# Tuning an antibody against a bacterial plasmid stabilization protein

The target is a bacterial plasmid stabilization protein, or possibly one domain of it: MTDYRFTSSALTELKQATLHYEEMENGLGGSFLDEVDATVARILADPNAWHPLSPRTRRCRTHRFPFGLPYQIRSTEILITAVMDLRRDPTRWKTLL

The starting binder is an antibody Fv, with heavy and light variable domains: VH: QVQLVQSGAEVKKPGASVKVSCKASGYMFILLDIHWVRQAPGQGLEWMGYIMPVIDLTKYNEKFRGKATMTSDTSASTAYMELSSLRSDDTAVYYCARYTYHLGYFDYWGQGTTVTVSS VL: DIVMTQSPSTLSASVGDRVTITCKASQDIDTKLAWYQQKPGKAPKLLISDATSLQSGVPSRFSGSGSGTEFTLTISSLQPDDFATYFCQQSYTLPFTFGQGTKLEIK

Computed backbone of the complex, before any changes:
Amino acid sequence: MTDYRFTSSALTELKQATLHYEEMENGLGGSFLDEVDATVARILADPNAWHPLSPRTRRCRTHRFPFGLPYQIRSTEILITAVMDLRRDPTRWKTLL
Amino acid sequence: QVQLVQSGAEVKKPGASVKVSCKASGYMFILLDIHWVRQAPGQGLEWMGYIMPVIDLTKYNEKFRGKATMTSDTSASTAYMELSSLRSDDTAVYYCARYTYHLGYFDYWGQGTTVTVSS
Amino acid sequence: DIVMTQSPSTLSASVGDRVTITCKASQDIDTKLAWYQQKPGKAPKLLISDATSLQSGVPSRFSGSGSGTEFTLTISSLQPDDFATYFCQQSYTLPFTFGQGTKLEIK
């Protein structure tokens, strides 16, 4: 059983994205959160399966929204380091490591 | 093993308030909504409203607006519902339940909290 | 508010019987209907979502059907563990509403 957590910056991004979608349409924020939960489940099921971004960081993409979840495999947990809108500057994730 | 554990039974006098807690475990609390449902003695189920913890968004059944206040503490993975200005007809079992948008229904429920209001 | 009306209010049946519980909505709710089982002193348990989708761990003798305004929960061969009260619930629009319940008694 592998535990996981979000960094404080990842939590901030999660909150901002969720609010954005909920303001666009009632219930869309909830749908986004549901997709984030599913993406974390994919990461936990096979942490080494997803695209490497660096020696320490991999990224698993959401399916229904244009977001990626960069993460690191730590000794006792999976650390989600961002909730990244993939339509923005793709090099931004490098500053979050 | 998703689990929702609620605070214990409460006995209150009319005019008092009560705060029921709902502690979540086995999933990431911030990602899913918590809804509150009441069941008066010998009666059916009545939806009261929900909270979306990540953005602290609440929506209430109009019947309970002003009666119920729903909050959450994400660091404690706990949702709360406070009932104010209690009356005898507020006597009920109060449930918290987890909602997911892909399912669209309540897949896990707390064990219930009995609130008794007696004069 | 969408009114959900269940029938019958109480149903008596024997082990092995096929039983049917009906739920009517006061307006078209598409397939946005769930069925719950509640035993005395316990929280409700989700059986059927989206009118027909059987939840994991729920015996296959349970099935749901319907769309629009009329929905049915069927237990194909009643077992002793099925003594409970059954509720339907619409999730088409807020406020979510429940049927008044059907108490299933085994003889």

The site is mostly helical. Target Leu14, Lys15, Thr18, Leu19, Glu22 and Leu33 face the antibody's CDR-H2 loop, as does Asn26 in a target loop. Target Gly27, Gly30, Ser31 and Asp34 meet CDR-H3, while Asp37 and the strand residues Tyr4 and Phe6 meet CDR-H1.

Numbering runs sequentially along each chain, without an antibody numbering scheme. Each variant is built on the best design so far, called the reference, and compared with it. All structures and binding effects here are model predictions, and experiments might disagree.

## Heavy-chain Y101V

Does Y101V send predicted binding up, down, or leave it flat? Down. In CDR-H3, heavy-chain Tyr101 lies against target Gly27, Gly30 and Ser31. Valine keeps Gly30 and gains packing and a backbone hydrogen bond with Asp34, but leaves Gly27 and Ser31. Glycines expose the target's backbone, a surface that a broad ring probably covers better.

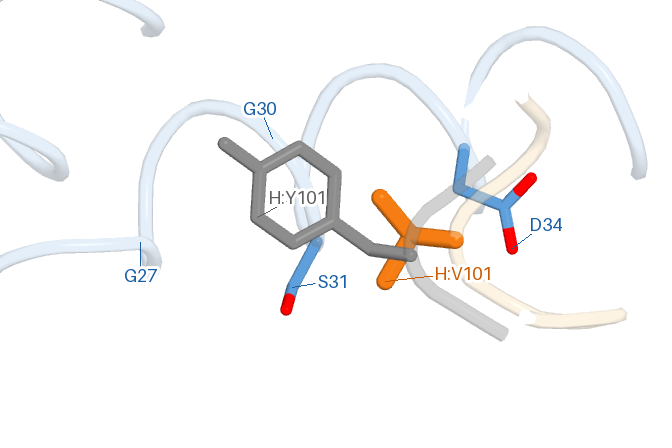
Heavy-chain Y101V, with the old side chain in gray, the new one in orange, and target Gly27, Gly30, Ser31 and Asp34 in blue. The close-ups each come from a single predicted structure, whose polar contacts are dashed; the text follows the consensus of the predictions, so the two can differ.

## Heavy-chain K59Y

How should K59Y rank against the reference? Far below it in predicted binding. Heavy-chain Lys59, in CDR-H2, hydrogen-bonds to target Asn26. The tyrosine cannot be placed reliably, so the cause is uncertain, though its long, rigid ring may be hard to accommodate.

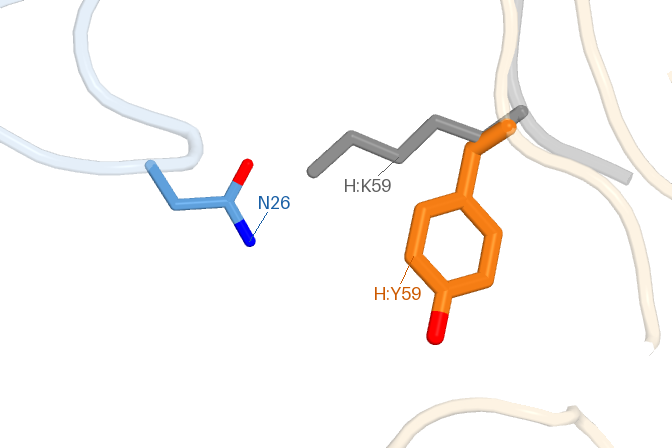
Heavy-chain K59Y beside target Asn26.

## Heavy-chain I55F

Is I55F affinity-enhancing, affinity-reducing or affinity-neutral? Strongly affinity-reducing, as modelled. Heavy-chain Ile55 in CDR-H2 nestles among target Lys15, Thr18, Leu19 and Glu22, along one face of a helix. Phenylalanine has no dependable modelled position. It is also hydrophobic, so size or shape is the likelier problem.

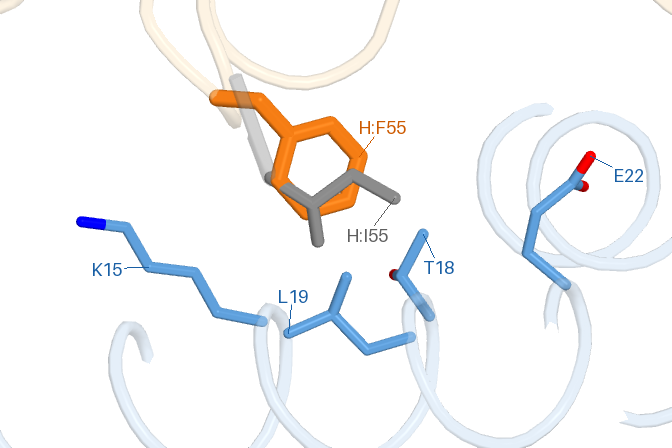
Heavy-chain I55F with target Lys15, Thr18, Leu19 and Glu22.

## Heavy-chain V54L

Would V54L make the binder better? Probably, yes: predicted binding improves. Valine and leucine at this CDR-H2 position both touch target Leu14, Lys15, Thr18 and Leu33. With the partners unchanged, the gain may come from leucine's extra reach filling this largely nonpolar patch more snugly. V54L is carried into the reference.

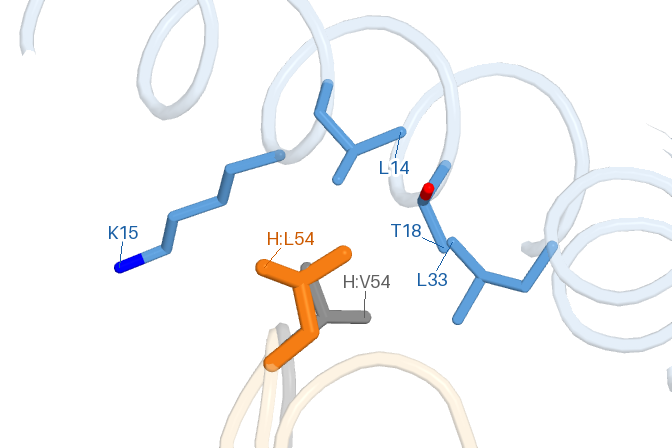
Heavy-chain V54L with target Leu14, Lys15, Thr18 and Leu33.

## Heavy-chain M28A

Is M28A tolerated without loss of affinity? No, predicted affinity falls. Heavy-chain Met28 in CDR-H1 spans target Tyr4 and Phe6, whereas alanine reaches only Tyr4. Heavy-chain Ile55 also loses contact with target Glu22. Methionine's flexible, sulfur-bearing side chain suits aromatic rings, and a methyl group is probably too small to replace it.

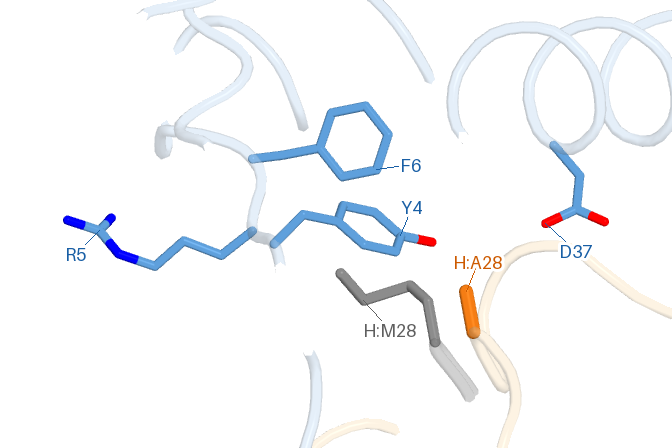
Heavy-chain M28A with target Tyr4, Arg5, Phe6 and Asp37.

## Heavy-chain M28E and L54A

Would the binder bind better or worse after M28E plus L54A? Much worse, by prediction. Heavy-chain Glu28 retains target Tyr4 and Phe6 and adds a backbone hydrogen bond to Tyr4. Heavy-chain Ala54 keeps target Thr18 and Leu33 but gives up Leu14 and Lys15, which heavy-chain Ile30 now contacts along with Leu11. A charge beside aromatic rings could be costly, as could thinner packing, but the pairing leaves the blame unresolved.

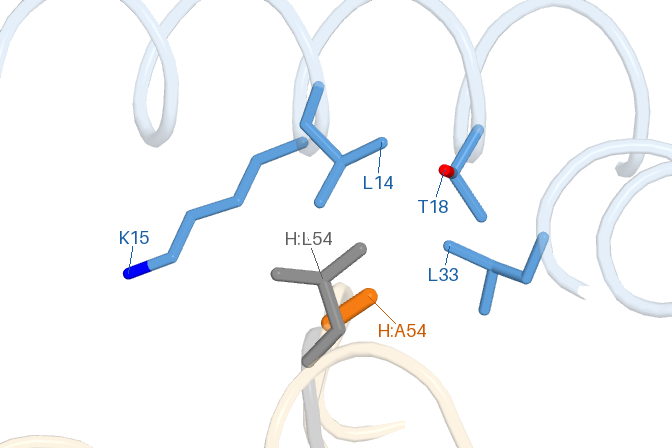
Heavy-chain L54A with target Leu14, Lys15, Thr18 and Leu33.

## Heavy-chain I55N

Up, down or flat: what does I55N do to computed binding? Down, sharply. In the current reference, heavy-chain Ile55 rests on target Thr18, Leu19 and Glu22. The placement of asparagine is uncertain. It is close to isoleucine in size but polar, suggesting that this helix face needs a nonpolar partner as well as a good fit.

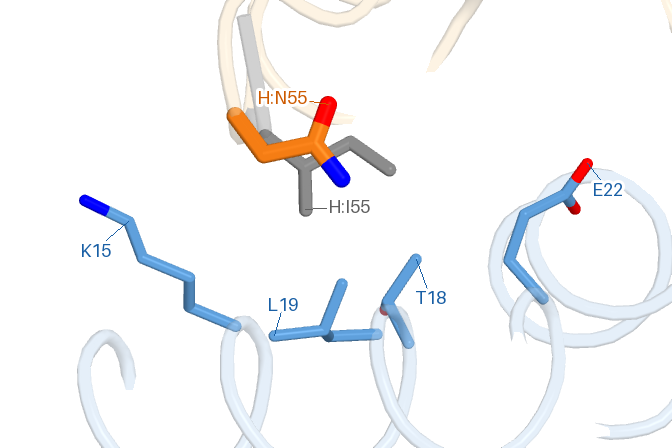
Heavy-chain I55N with target Lys15, Thr18, Leu19 and Glu22.

## Heavy-chain Y105A

Where should Y105A rank in predicted binding? Above the reference. Neither tyrosine nor alanine at this CDR-H3 position makes lasting contact with the target, and heavy-chain Ile55 slips off target Glu22. The contacts do not explain the gain, although removing a large ring might let the loop settle differently. Y105A joins V54L in the reference.

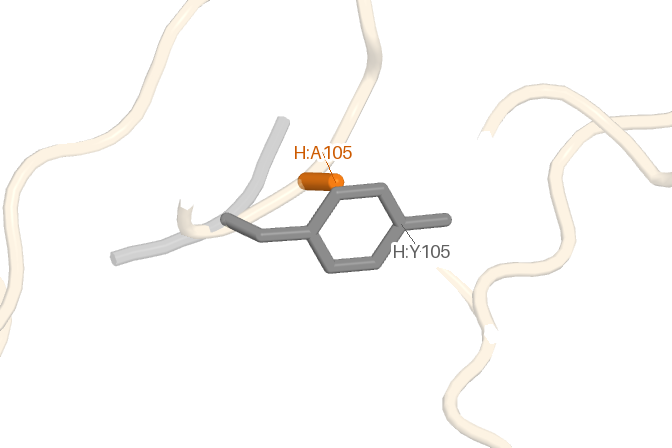
Heavy-chain Y105A, with no target residue near enough to be drawn.

## Heavy-chain M28E and H102R

Does M28E with H102R enhance affinity, reduce it or leave it alone? The pair is predicted to reduce it. Heavy-chain Glu28 only grazes target Tyr4, where methionine covered Tyr4 and Phe6. In CDR-H3, heavy-chain Arg102 keeps the backbone hydrogen bond to target Asp34 but loses histidine's additional hydrogen bonding and packing there. Arginine forms no salt bridge despite the nearby acid. Either mutation could account for the decline.

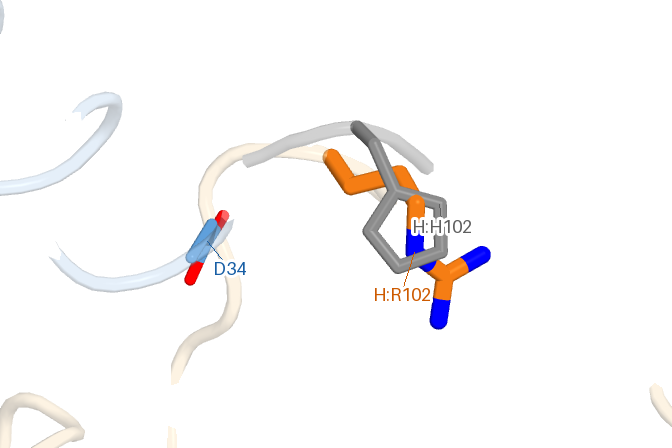
Heavy-chain H102R beside target Asp34.

## Heavy-chain I30F

Would I30F improve the binder? Probably not; predicted binding looks about the same. Heavy-chain Ile30 in CDR-H1 merely brushes target Leu11 and Leu33, while phenylalanine presses against Phe6, Leu11 and Leu14. However, heavy-chain Met28 loses its hold on target Phe6, so the new packing may be offset by what it displaces. The reference keeps isoleucine.

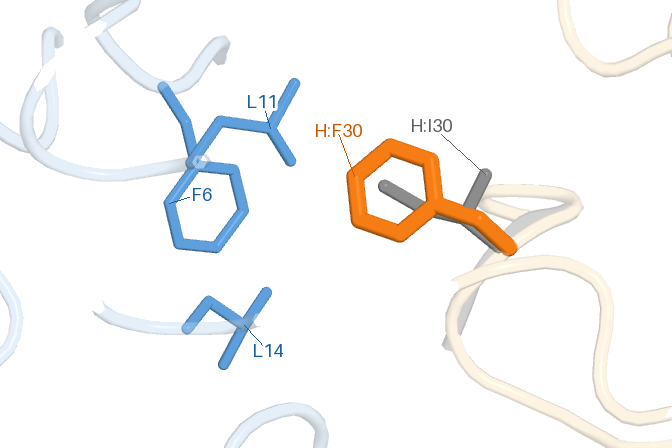
Heavy-chain I30F with target Phe6, Leu11 and Leu14.

## Heavy-chain L57R

Can the binder take L57R without losing affinity? Yes, with expected affinity essentially unchanged. In CDR-H2, arginine turns leucine's glancing contact with target Glu22 into firmer packing, and heavy-chain Met52 and Ile55 also engage that glutamate. Meanwhile, heavy-chain Lys59 loses its hydrogen bond to target Asn26. The rearrangement brings no net benefit and is not carried forward.

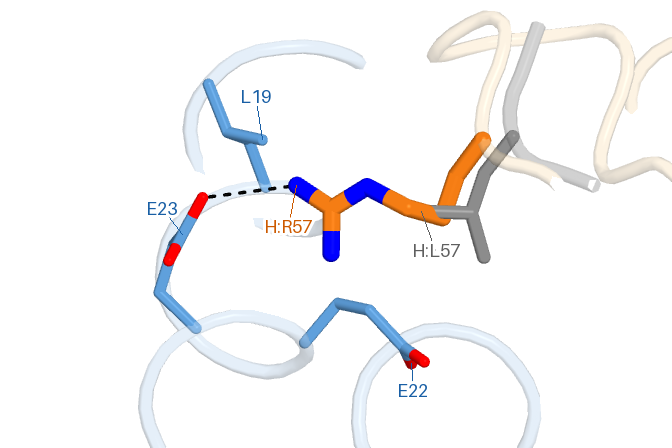
Heavy-chain L57R with target Leu19, Glu22 and Glu23.

## Heavy-chain I55H

Is binding better or worse after I55H? Far worse, according to the model. Histidine keeps isoleucine's contacts with target Thr18 and Leu19, adds Lys15 and hydrogen-bonds to that lysine's backbone. Heavy-chain Leu32 also settles against target Asp34. These gains do not explain the drop. A polar ring may simply be costly to bury where a branched hydrocarbon fits.

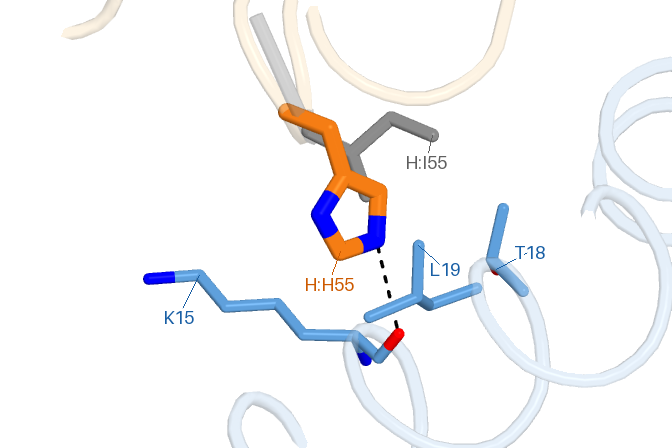
Heavy-chain I55H with target Lys15, Thr18 and Leu19.

## Heavy-chain L31V

Does predicted binding go up, go down or stay flat with L31V? Down, by a wide margin. Heavy-chain Leu31 in CDR-H1 leans on target Asp37. Valine loses that contact and only skims target Leu14 and Leu33, while heavy-chain Met52 gains contact with Leu33. Shorter and branched nearer the backbone, valine probably cannot fill the space that leucine occupies.

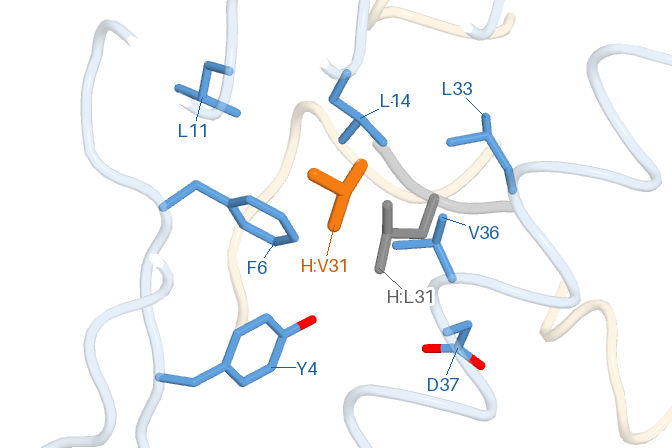
Heavy-chain L31V with surrounding target residues, including Leu14, Leu33 and Asp37.

## Heavy-chain Y101F

How does Y101F rank in modelled binding? Below the reference. Both rings cover target Gly27, Gly30, Ser31 and Asp34, so the contacts offer no explanation. Only the hydroxyl is removed. It may help orient the ring or suit a partly solvated surface, though no hydrogen bond from it to the target appears.

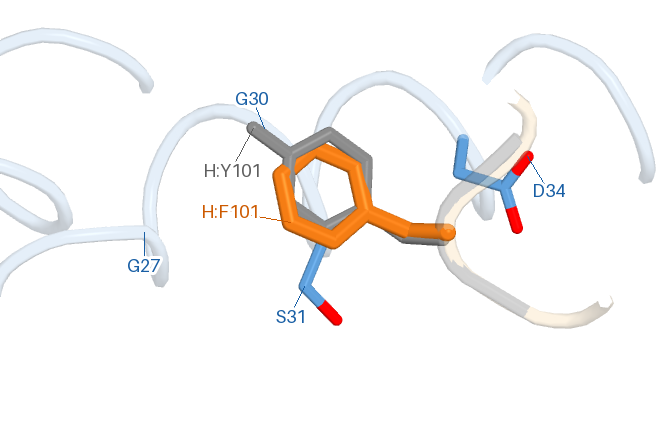
Heavy-chain Y101F with target Gly27, Gly30, Ser31 and Asp34.

## Heavy-chain I55V

Should I55V count as affinity-enhancing, affinity-reducing or affinity-neutral? Affinity-neutral, as computed. Valine holds on to target Thr18 and Leu19 and adds Lys15, while heavy-chain Lys59 forms a salt bridge with target Glu22. Unlike phenylalanine, asparagine and histidine, valine shares isoleucine's compact, branched, nonpolar character, which probably explains the tolerance. Isoleucine stays in the reference.

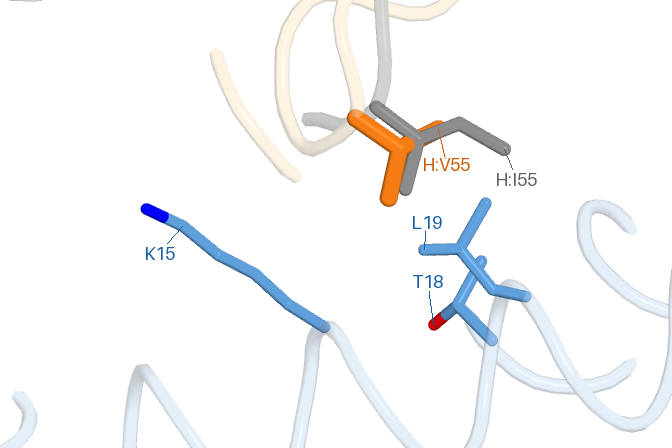
Heavy-chain I55V with target Lys15, Thr18 and Leu19.

## Heavy-chain L32H and L54A

Would L32H with L54A make a better binder? Probably, yes: predicted binding rises. In CDR-H1, heavy-chain Leu32 scarcely reaches target Asp34 and Asp37, whereas histidine hydrogen-bonds to Asp37. Heavy-chain Ala54 keeps target Leu33 but drops Leu14, Lys15 and Thr18. Nearby, heavy-chain Ile30, Met52 and Ile55 pick up target Leu14, Leu33 and Glu22, respectively.

A hydrogen-bond donor plausibly suits the acidic patch, and neighbors may compensate for the small alanine. Neither mutation is tested alone, however, and L54A fares very differently alongside M28E, so the credit belongs to the pair. Both enter the reference.

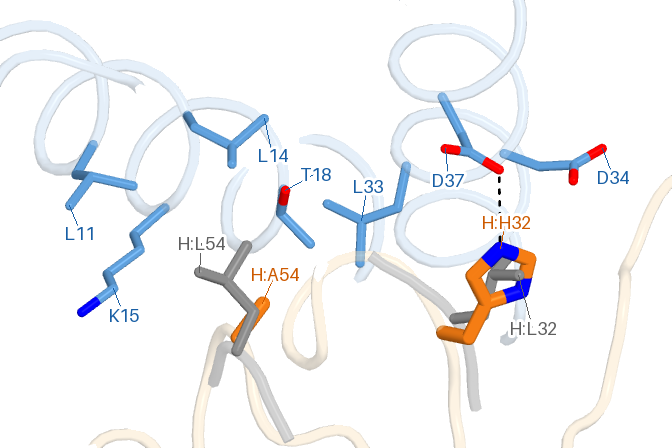
Heavy-chain L32H and L54A with target residues including Leu14, Lys15, Thr18, Leu33, Asp34 and Asp37.

## Heavy-chain K59H

Is K59H tolerated without loss of affinity? Yes, predicted affinity stays about level. Histidine gives up lysine's hydrogen bond to target Asn26 and finds no steady partner. Heavy-chain Met52 and Leu57 also let go of target Leu33 and Glu22, respectively. The Asn26 bond thus seems dispensable, suggesting that the K59Y penalty has more to do with tyrosine itself. The reference retains lysine.

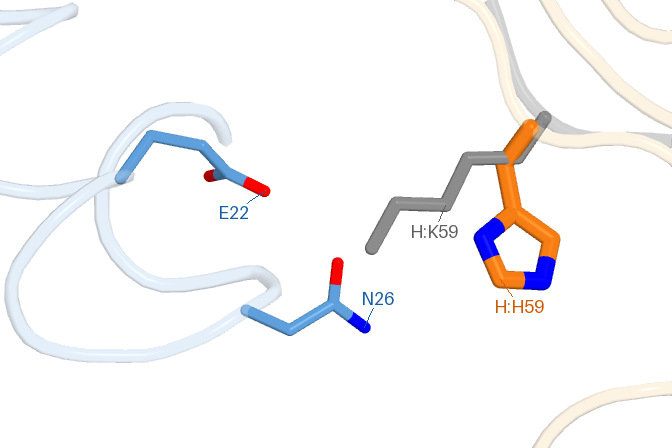
Heavy-chain K59H with target Glu22 and Asn26.

## Heavy-chain Y50W and Y101N

Would binding be better or worse after Y50W plus Y101N? Worse, the prediction suggests. Heavy-chain Tyr50 in CDR-H2 lightly touches target Glu22 and Asn26, and tryptophan brushes only Glu22. Heavy-chain Asn101 keeps target Gly30, Ser31 and Asp34 and hydrogen-bonds to Ser31, but loses Gly27. The result fits a preference for tyrosine at position 101, although Y50W may contribute.

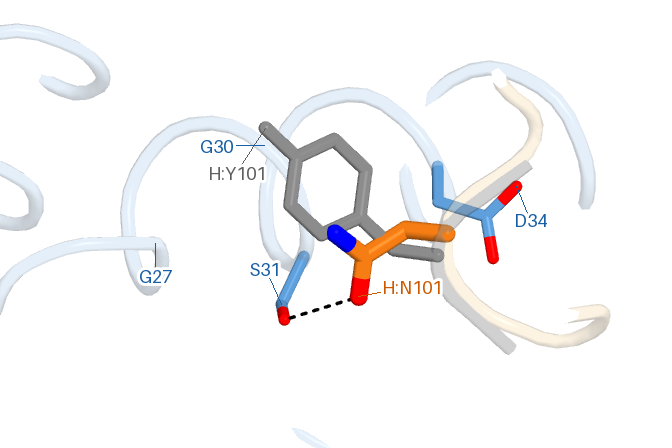
Heavy-chain Y101N with target Gly27, Gly30, Ser31 and Asp34.

## The final design: heavy-chain L32H, V54A and Y105A

The best design of the series is: VH: QVQLVQSGAEVKKPGASVKVSCKASGYMFILHDIHWVRQAPGQGLEWMGYIMPAIDLTKYNEKFRGKATMTSDTSASTAYMELSSLRSDDTAVYYCARYTYHLGAFDYWGQGTTVTVSS VL: DIVMTQSPSTLSASVGDRVTITCKASQDIDTKLAWYQQKPGKAPKLLISDATSLQSGVPSRFSGSGSGTEFTLTISSLQPDDFATYFCQQSYTLPFTFGQGTKLEIK

Its predicted binding is far better than that of the start, and its interface is modelled with confidence. Heavy-chain position 54 reaches alanine by way of leucine, and the light-chain sequence is unchanged.

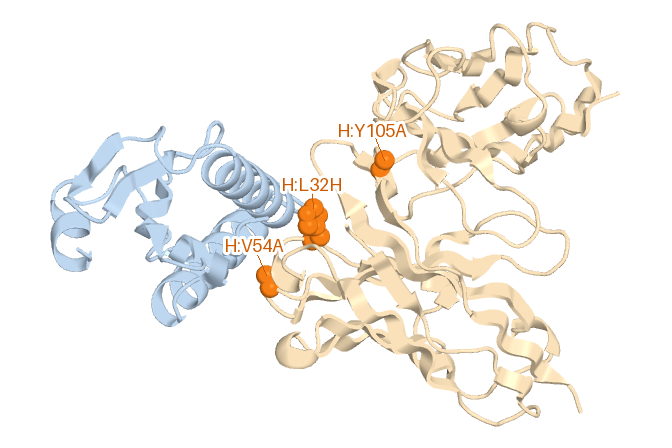
The final complex, with the target in pale blue, the binder in pale orange and side chains that differ from the start as orange spheres.

## What this target wants from a binder

The heavy-chain loops carry the modelled interface. Around target Asp34 and Asp37, the predictions favor hydrogen-bonding histidines at heavy-chain positions 102 and 32, though the evidence for each comes from paired mutations. They also favor heavy-chain Leu31 reaching target Asp37, a long nonpolar Met28 across target Tyr4 and Phe6, and Tyr101, hydroxyl included, over the target's glycine-rich patch.

Against target Thr18 and Leu19, heavy-chain position 55 does best with a compact, branched hydrocarbon, either isoleucine or valine. Heavy-chain position 54 is less clear-cut: leucine beats valine, yet alanine serves when paired with His32. Alanine is preferred to tyrosine at heavy-chain position 105, without steady target contact.

On the heavy chain, the predictions argue against rings or polar groups at 55, shorter side chains at 28 and 31, tyrosine at 59 and replacing Tyr101. They also caution against judging a mutation by added contacts alone, since these can accompany unchanged or much weaker predicted binding.